# Fitting a minibinder to a bacterial lipoprotein

How does a small protein grip a surface that mixes oily side chains, acidic groups and the backbone of a β-strand? Nonpolar groups favor burial, while charges and backbone amides need partners if they are to give up water. Our target, a small peptidoglycan-associated lipoprotein from Salipaludibacillus, presents all of these at one site.

The target sequence, possibly one domain of the protein: MLGKLNRWVMVMSLISFFCILSSCSNTKNISDNYPFLNDTEDNAPVTLLFSNESDLAEEHIYYDALIDVQQSYPDKLSNVIVISQEEDELIDYYNIDTYPTLLILDDLHIKLRIEGPQGLANIYEEVEFILLNSLEKAS

The starting 64-residue minibinder: SFSREERERRLAEIKEMLRQNGGKVTFRIELAPGTTMTVQILSAPSEAAIERNAEFVLQVMERQ

Structure prediction before any mutation:
């Protein structure tokens, strides 16, 4: 029979393991309220732009960069979703605390996060890098 | 690309679509044969938001 202190260590280890599993199960619920996260064409990346409607000058730079990337790579960037500050559940899920925020997701996982005031070239280059390097290799 | 008159008309149409649908509209814009960009607006709670979202959609349309 293990001592009380040794049993506590074993119990705490088991509780930590179950907590990890429970957290993973809860992440599925975000797409129930935001089905566009799962309804992507051919598993194409989903691009989210989180907007604070008070800081729109910074947003225009993000829009310009996204349009420029789409023109250079029309088959890689086909879906942009603009999310306003009222979408509390999605904002909390992705821990959005700065506006604008650009996310590129692959199967709910963040592949790119760009936050706050940025230059056009920086946004373009970061998005381009992810789109070109997130492609599945054929061989 | 768009004339001034066409641009103003299209901008007004996009804004009205956003107002009529509570700022929740999906725009599917054909940029070239076989190439479509989807812009999905989830909400636009103010007139400033409607104006700026409509401007983005119009910019995508002008890039055809």
């Amino acid at each position: 029979m293990l001592g009380k202190l040794n049993r506590w260590v074993m119990v705490m280890s088991l509780i930590s393991f179950f907590c990890i599993l429970s957290s993973c199960s809860n992440t599925k619920n975000i797409s129930d309220n935001y089905p566009f996260l799962n309804d992507t064409e051919d598993n194409a990346p989903v691009t989210l732009l989180f907007s604070n409607e008070s800081d729109l000058a910074e947003e225009h730079i993000y829009y310009d960069a996204l349009i420029d990337v789409q023109q250079s790579y029309p088959d890689k960037l086909s879906n942009v979703i603009v999310i306003s500050q009222e979408e509390d559940e999605l904002i909390d899920y992705y821990n959005i605390d700065t506006y604008p925020t650009l996310l590129i997701l692959d199967d709910l996982h963040i592949k790119l996060r760009i936050e706050g005031p940025q230059g056009l070239a920086n946004i373009y280059e970061e998005v381009e890098f992810i789109l070109l390097n997130s492609l599945e290799k054929a061989s | 690309s768009f004339s001034r008159e066409e641009r103003e008309r299209r901008l007004a149409e996009i804004k009205e679509m956003l107002r009529q649908n509570g700022g929740k509209v999906t725009f599917r814009i054909e940029l070239a044969p076989g190439t479509t960009m989807t812009v999905q607006i989830l909400s636009a709670p103010s007139e400033a938001a409607i104006e700026r979202n409509a401007e983005f959609v119009l910019q995508v349309m002008e890039r055809q």

The structures and outcomes here are all computed predictions, judged at the interface, and nothing is measured. In the starting model, the binder's second strand pairs with target Ser78, Val80 and Val82, and its second helix lies against target Tyr63 and Ile67. Each round edits the baseline, meaning the best design so far.

## The binder's strands and the adjoining loop

Problem, round 1. If we introduce Val39Glu, should we expect the binder to improve?

Solution. No, expect a decline. Binder Val39, in the pairing strand, only grazes target Val80, and with glutamate there the model finds no reliable placement for the binder. A carboxylate may be poorly accommodated beside this nonpolar spot, or may disturb the strand itself.

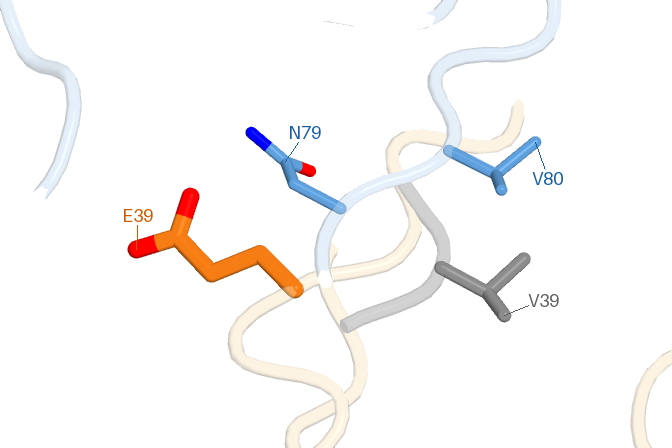
Val39Glu laid onto the baseline pose near target Asn79 and Val80, with the old side chain gray, the new one orange and target residues blue. In every panel, a dashed line is a polar contact in that particular model; the text counts only contacts that most of the models share.

Problem, round 2. Is any binding penalty predicted for Leu31Tyr?

Solution. None, and no bonus either. Binder Leu31, in the first strand, rests against target Gln70. Tyrosine keeps that contact and also reaches target Gln71, but covering more of these polar side chains apparently earns little.

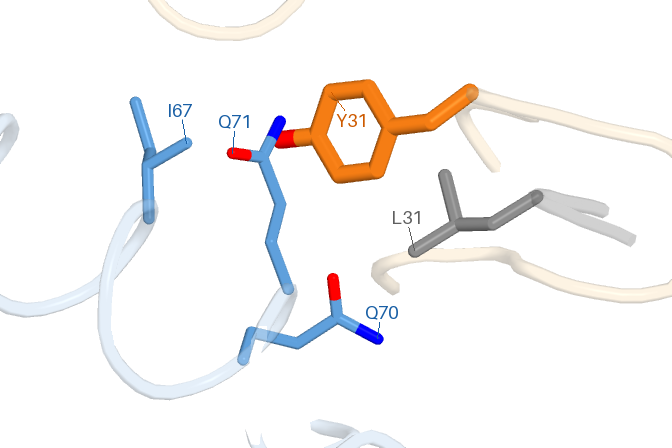
Leu31Tyr with target Ile67, Gln70 and Gln71.

Problem, round 3. True or false: Met37Tyr/Pro45Arg would outperform the baseline in predicted binding.

Solution. False, the two would tie. On the binder's pairing strand, tyrosine keeps methionine's contacts with target Gln70 and Val80 and adds Ser78 and Asn79. In the following loop, arginine forms a salt bridge with target Glu86, which proline simply leans on. Perhaps water competes for that bridge, or the edits offset each other. We keep the starting design.

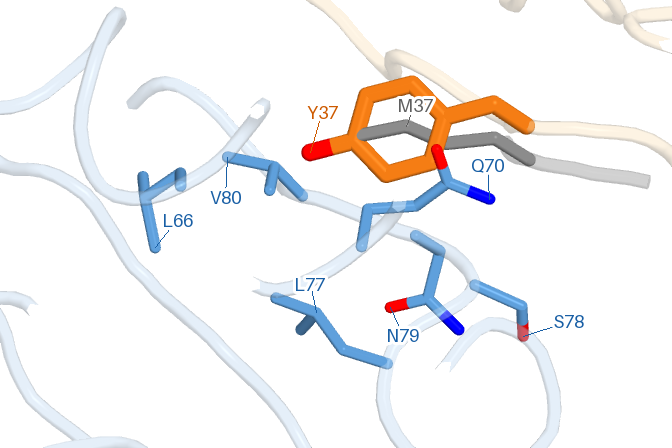
Met37Tyr with target Gln70, Ser78, Asn79 and Val80.

## The binder's second helix and pairing strand

Problem, round 4. In the prediction, does Arg63Gln bind any differently from the baseline?

Solution. Yes, far more strongly. Binder Arg63, at the helix's end, touches target Ile67 and Gln71, hydrogen-bonds to Gln71 through its backbone and forms a salt bridge with Asp68. Glutamine retains only the Ile67 contact, and binder Thr38 loses touch with target Asn79. These losses do not explain the gain, though a shorter, neutral side chain may cost less to confine here. Arg63Gln enters the baseline.

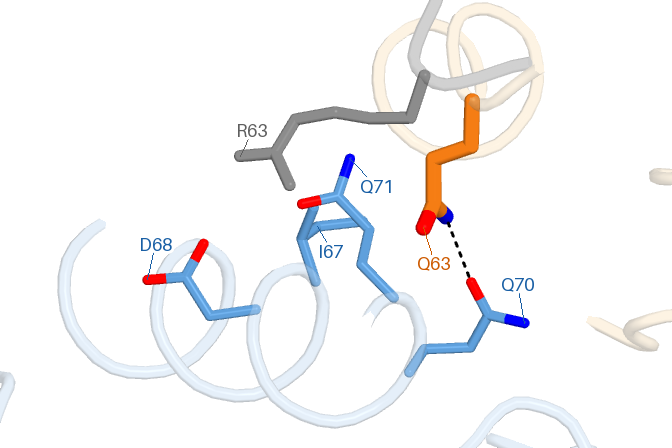
Arg63Gln with target Ile67, Asp68, Gln70 and Gln71.

Problem, round 5. How does Gln40Ala/Phe56Leu change the binder's modelled engagement with the target?

Solution. It weakens engagement greatly. Alanine preserves the strand's backbone bonds to target Val80 and Val82 but gives up glutamine's contact with Ile81. Binder Phe56 reaches from the helix to target Tyr63, Ile67, Val80 and Val82, whereas leucine meets only Tyr63. The binder shifts, and its Val60 leaves target Ile67. Both edits remove packing, so we cannot apportion the loss.

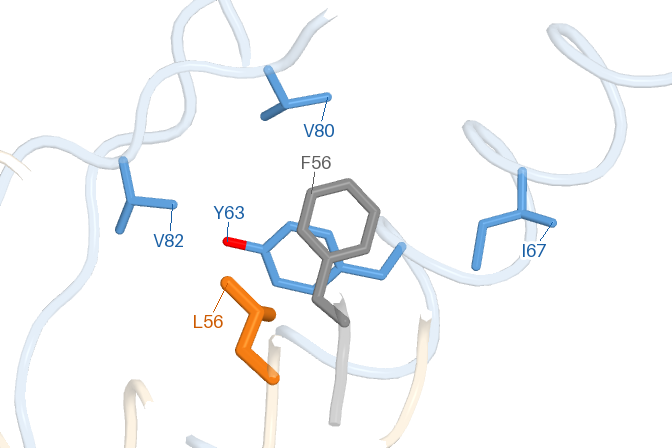
Phe56Leu with target Tyr63, Ile67, Val80 and Val82.

Problem, round 6. Can Ser46Asp/Phe56Pro be expected to out-bind the baseline?

Solution. No, it falls far short. Binder Ser46, in the loop, hydrogen-bonds to target Glu53; aspartate, which would bring a like charge, finds no lasting partner. Proline keeps only target Val82 from the phenylalanine's contacts and tends to disrupt helices. The binder moves, its Leu42 losing target Val82 and Ile83, and its Arg52 losing target Leu56. Either edit could contribute.

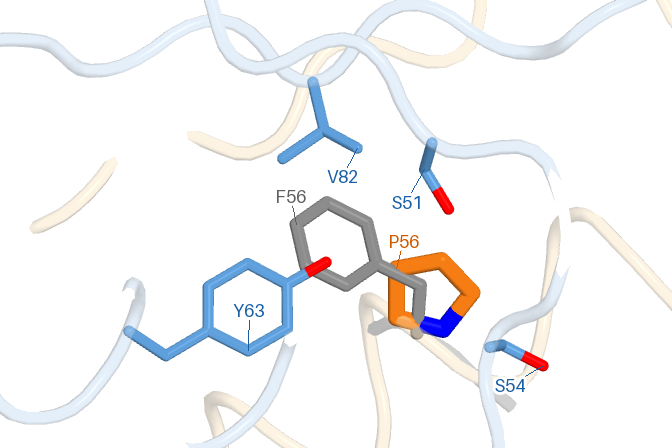
Phe56Pro, with the old binder laid onto the new pose, near target Tyr63 and Val82.

Problem, round 7. Should we expect an improvement from Thr36Ser/Ser43Gln?

Solution. No, expect no meaningful change. Either side chain at binder strand position 36 just brushes target Ser78. In the loop, glutamine outreaches the loosely placed serine, hydrogen-bonding to target Ser51 and resting on Ser84. Binder Lys24 gains a salt bridge to target Glu87 and binder Leu42 a backbone bond to Ser84, while binder Pro45 leaves Glu86. The new polar bonds may merely replace bonds to water.

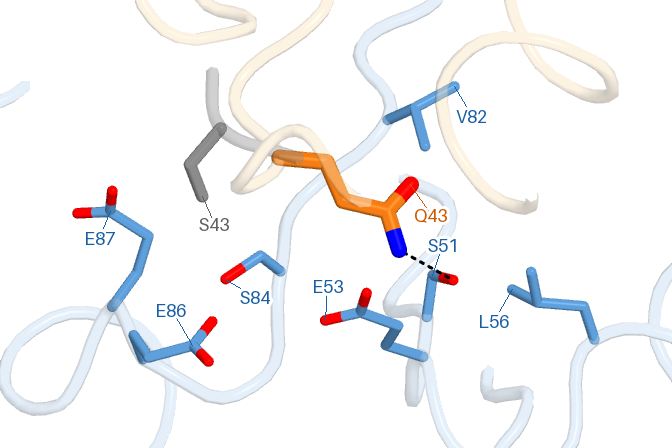
Ser43Gln with target Ser51, Ser84, Glu86 and Glu87.

Problem, round 8. Does Val39Trp/Gln40Val carry a predicted binding penalty?

Solution. Yes, a large one. Binder Val39 lies near target Val80, while binder Gln40 covers target Ile81 and pairs with the backbone on either side. With both replaced, no dependable complex emerges. Tryptophan's bulk might obstruct strand pairing, but we cannot separate it from the loss of glutamine.

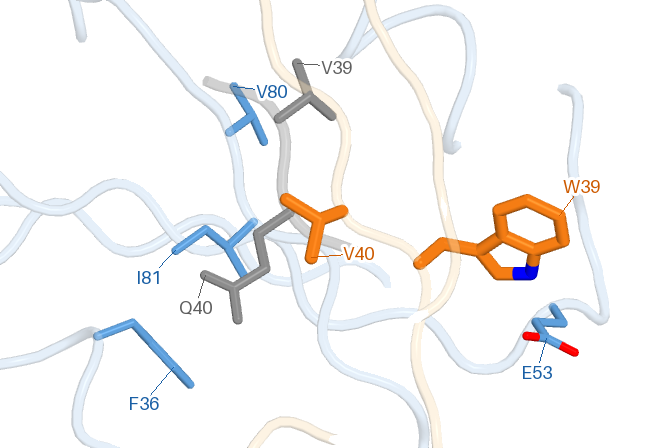
Gln40Val and Val39Trp with target Phe36, Val80 and Ile81.

## The face opposite target Tyr63

Problem, round 9. True or false: Phe56Ile alone is predicted to outperform the baseline.

Solution. False, it underperforms by a wide margin. Isoleucine touches target Tyr63 but misses Ile67, Val80 and Val82, and binder Leu42 loses its backbone bond to Val82. Scattered gains, including binder Met37 against target Ile67, do not compensate. This single edit suggests that being hydrophobic is insufficient without the ring's reach.

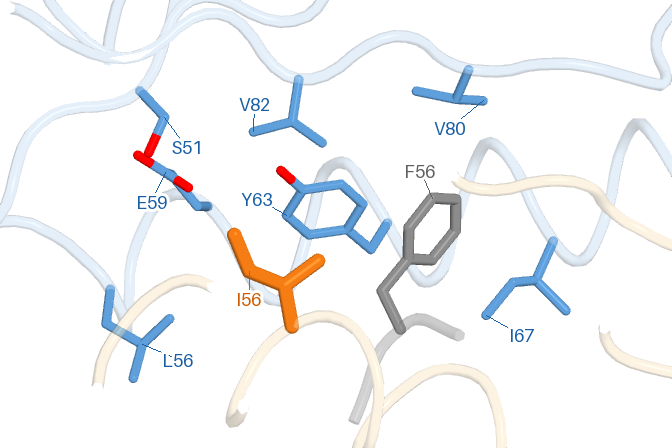
Phe56Ile with target Tyr63, Ile67, Val80 and Val82.

Problem, round 10. Would Phe56Lys make any difference to computed binding?

Solution. Yes, it becomes far weaker. The model can no longer settle on how the proteins meet. Although the target has acidic residues nearby, the phenylalanine's own partners are largely nonpolar, so lysine probably sacrifices packing while bringing a charge that is costly to bury.

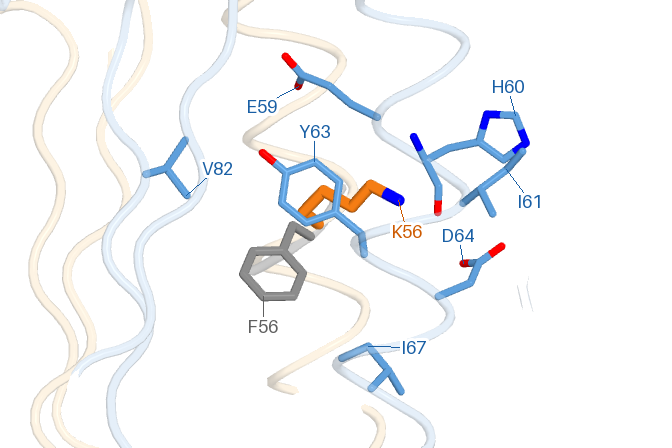
Phe56Lys laid onto the baseline pose near target Glu59, Tyr63, Asp64, Ile67 and Val82.

Problem, round 11. What does Pro45Lys/Phe56Met do to predicted engagement?

Solution. It weakens it sharply. Lysine in the binder's loop hardly reaches target Glu86, where proline rests. Methionine holds target Tyr63 and Val82 but loses Ile67 and Val80. Despite small gains elsewhere, binder Leu42 again loses its backbone bond to target Val82. A flexible chain seems a poor substitute for the ring, although the lysine may share responsibility.

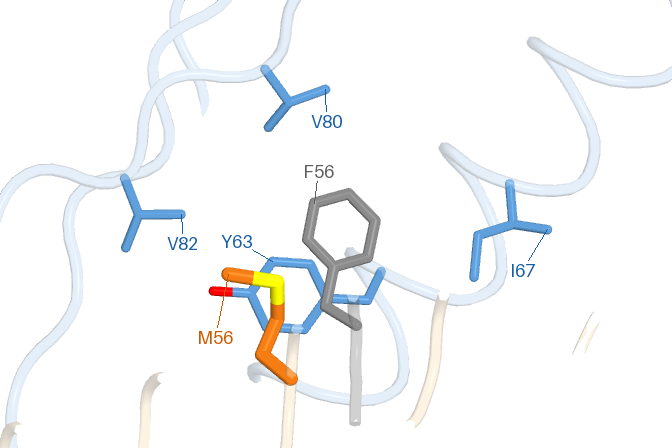
Phe56Met with target Tyr63, Ile67, Val80 and Val82.

## Around the paired strands

Problem, round 12. Can Ile41Val beat the baseline in predicted binding?

Solution. No, it falls short. Binder Ile41 sits against target Val82, which valine, one carbon smaller, scarcely reaches. Both residues suit a strand, so the likely cost is looser nonpolar packing.

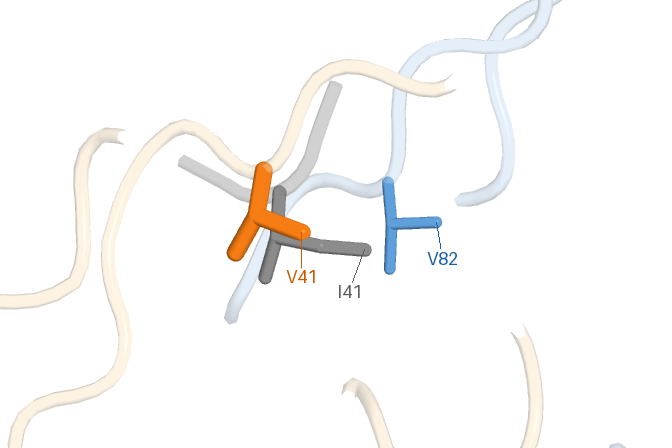
Ile41Val with target Val82.

Problem, round 13. If we introduce Thr35Ile, is a better binder expected?

Solution. No, expect much the same. At the start of the binder's pairing strand, isoleucine turns a glancing contact with target Pro74 into a firm one, and binder Thr38 regains target Asn79. This spot may be too peripheral for extra packing to matter.

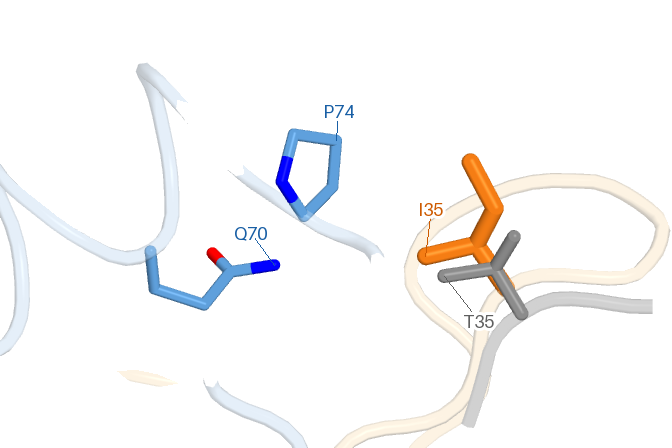
Thr35Ile with target Gln70 and Pro74.

Problem, round 14. Do we predict any penalty from Leu42Ile?

Solution. Yes, a penalty. Binder Leu42, just past the strand, nestles among target Phe36, Ile81 and Ile83. Isoleucine keeps the backbone bond to target Val82 and adds Tyr34 and Glu87, but loses Ile81. Binder Thr38 and Ser43 also gain contacts, yet branching nearer the backbone apparently fits this hydrophobic patch less well.

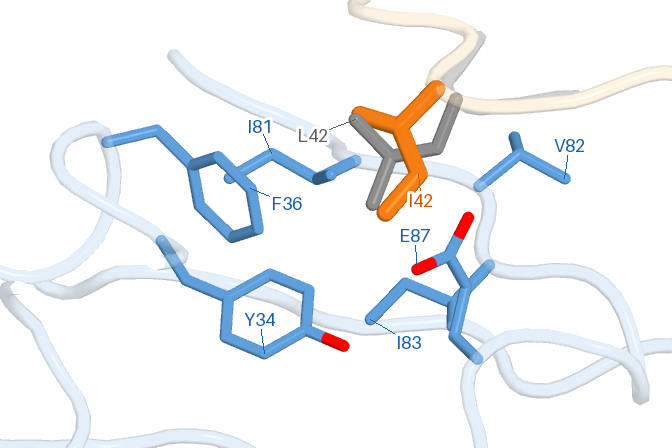
Leu42Ile with target Tyr34, Phe36, Ile81, Ile83 and Glu87.

## Along the binder's helix and loop

Problem, round 15. True or false: in the model, Phe56Val outperforms the baseline.

Solution. False, it does far worse. Valine keeps only target Tyr63 from the ring's contacts, and the binder repositions. Its Thr36 gains a backbone bond to target Gln70, but its Leu42 and Ser46 lose their bonds to target Val82 and Glu53. As with the other replacements here, we infer that losing the ring unsettles the surrounding interface.

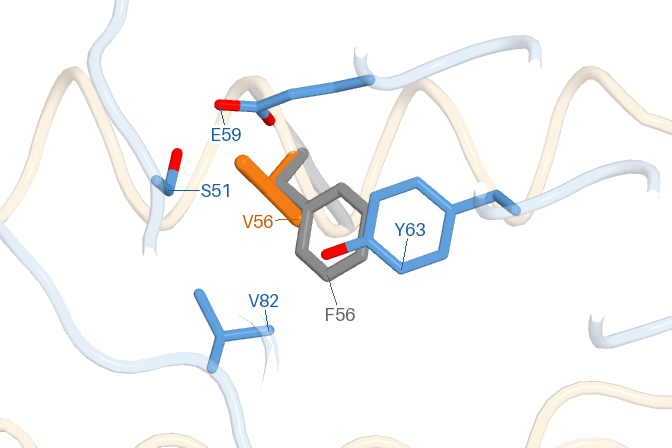
Phe56Val, with the old binder laid onto the new pose, near target Tyr63 and Val82.

Problem, round 16. Is Arg52Ile/Gln59Arg predicted to bind any differently from the baseline?

Solution. Yes, more strongly. Isoleucine keeps binder Arg52's contacts with target Leu56 and Tyr63 and adds His60. Farther along the binder's helix, Arg59 preserves glutamine's contact with target Ile67 and forms a salt bridge with Asp64. Elsewhere, binder Lys24 and Leu42 gain bonds to target Glu87 and Ser84, while binder Pro45 and Gln63 lose contacts. Plausibly, charge leaves a nonpolar patch and appears beside an acid, but neither edit is tested alone. Both join the baseline.

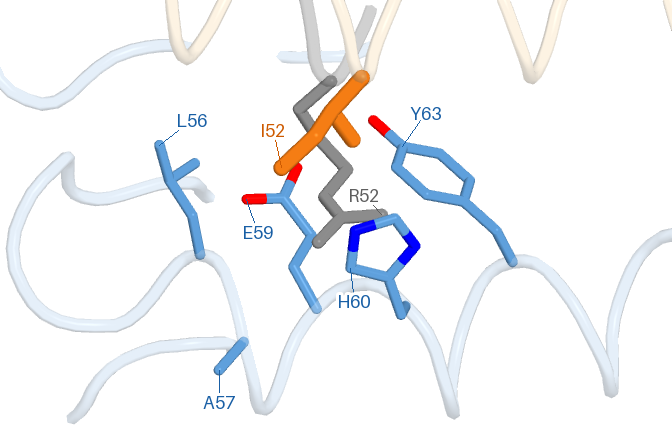
Arg52Ile with target Leu56, Glu59, His60 and Tyr63.

Problem, round 17. How would Ala49Phe change computed engagement?

Solution. It strengthens engagement. Binder Ala49, early in the helix, only skims target Leu56. Phenylalanine spreads across target Ser51, Asn52, Glu53, Leu56, Ser84 and Gln85, probably filling space that alanine leaves empty. Binder Ser43 now hydrogen-bonds to target Ser84 and Glu87, while the bonds just gained by binder Lys24 and Leu42 disappear. We carry Ala49Phe forward.

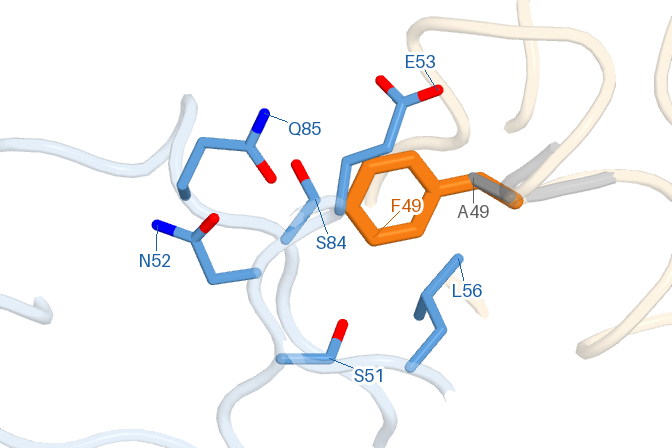
Ala49Phe, with the old binder laid onto the new pose, near target Ser51, Asn52, Glu53, Leu56, Ser84 and Gln85.

Problem, round 18. Can Val39Thr/Ser43Gly out-bind the baseline in the prediction?

Solution. No, it falls short. Threonine, like valine, sits at the fringe of target Val80. Glycine removes binder Ser43's hydrogen bonds to target Ser84 and Glu87. Binder Leu42 gains backbone bonds to target Ser84, but binder Met37 and Phe49 lose target Leu77 and Gln85, respectively. The missing hydroxyl, a looser loop or a more polar strand could each contribute.

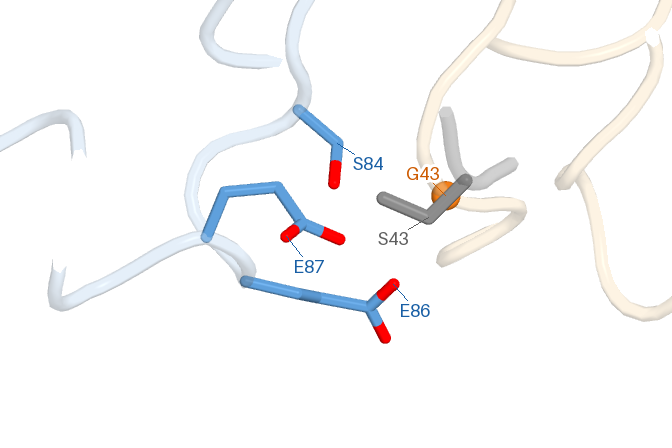
Ser43Gly with target Ser84, Glu86 and Glu87.

## What this target wants from a binder

The best design comes from round 17 and carries Ala49Phe/Arg52Ile/Gln59Arg/Arg63Gln. Its interface is modelled with confidence, and its predicted binding is far better than the start's.

Its sequence: SFSREERERRLAEIKEMLRQNGGKVTFRIELAPGTTMTVQILSAPSEAFIEINAEFVLRVMEQQ

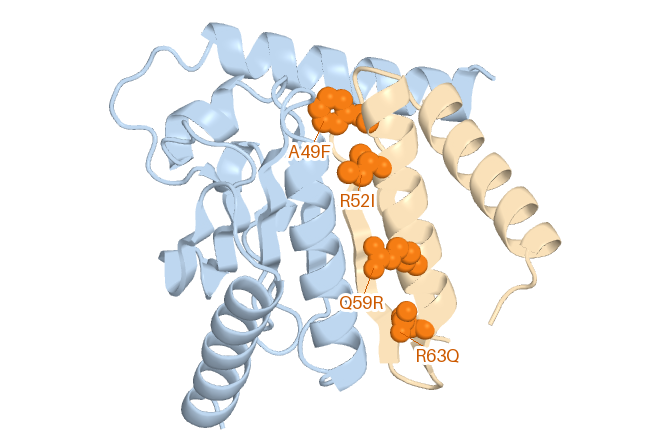
The final complex, with the target pale blue, the binder pale orange and the side chains that differ from the start as orange spheres.

The predictions favor a binder whose Thr38, Gln40 and Leu42 pair through their backbones with target Ser78, Val80 and Val82. Alongside, binder Ile41 covers target Val82, and binder Leu42 fits target Phe36, Ile81 and Ile83. Even conservative substitutions at 41 and 42 cost predicted binding, and no variant replacing binder Val39 matches its baseline.

On the binder's helix, they favor phenylalanine at 56 to span the target's helix and strand, and another at 49 beside target Leu56. Nonpolar Ile52 and positive Arg59, facing target Asp64, are favored as a pair, and neutral glutamine is strongly preferred to arginine at binder position 63. In the binder's loop, Ser43 and Ser46 supply hydrogen bonds to target Glu87 and Glu53, though neither is tested alone.

The models argue against smaller or charged replacements for binder Phe56, against charge at binder position 39, and against trusting a contact merely because it is new. Extra peripheral contacts often change nothing, while the largest predicted gain comes with the loss of a salt bridge.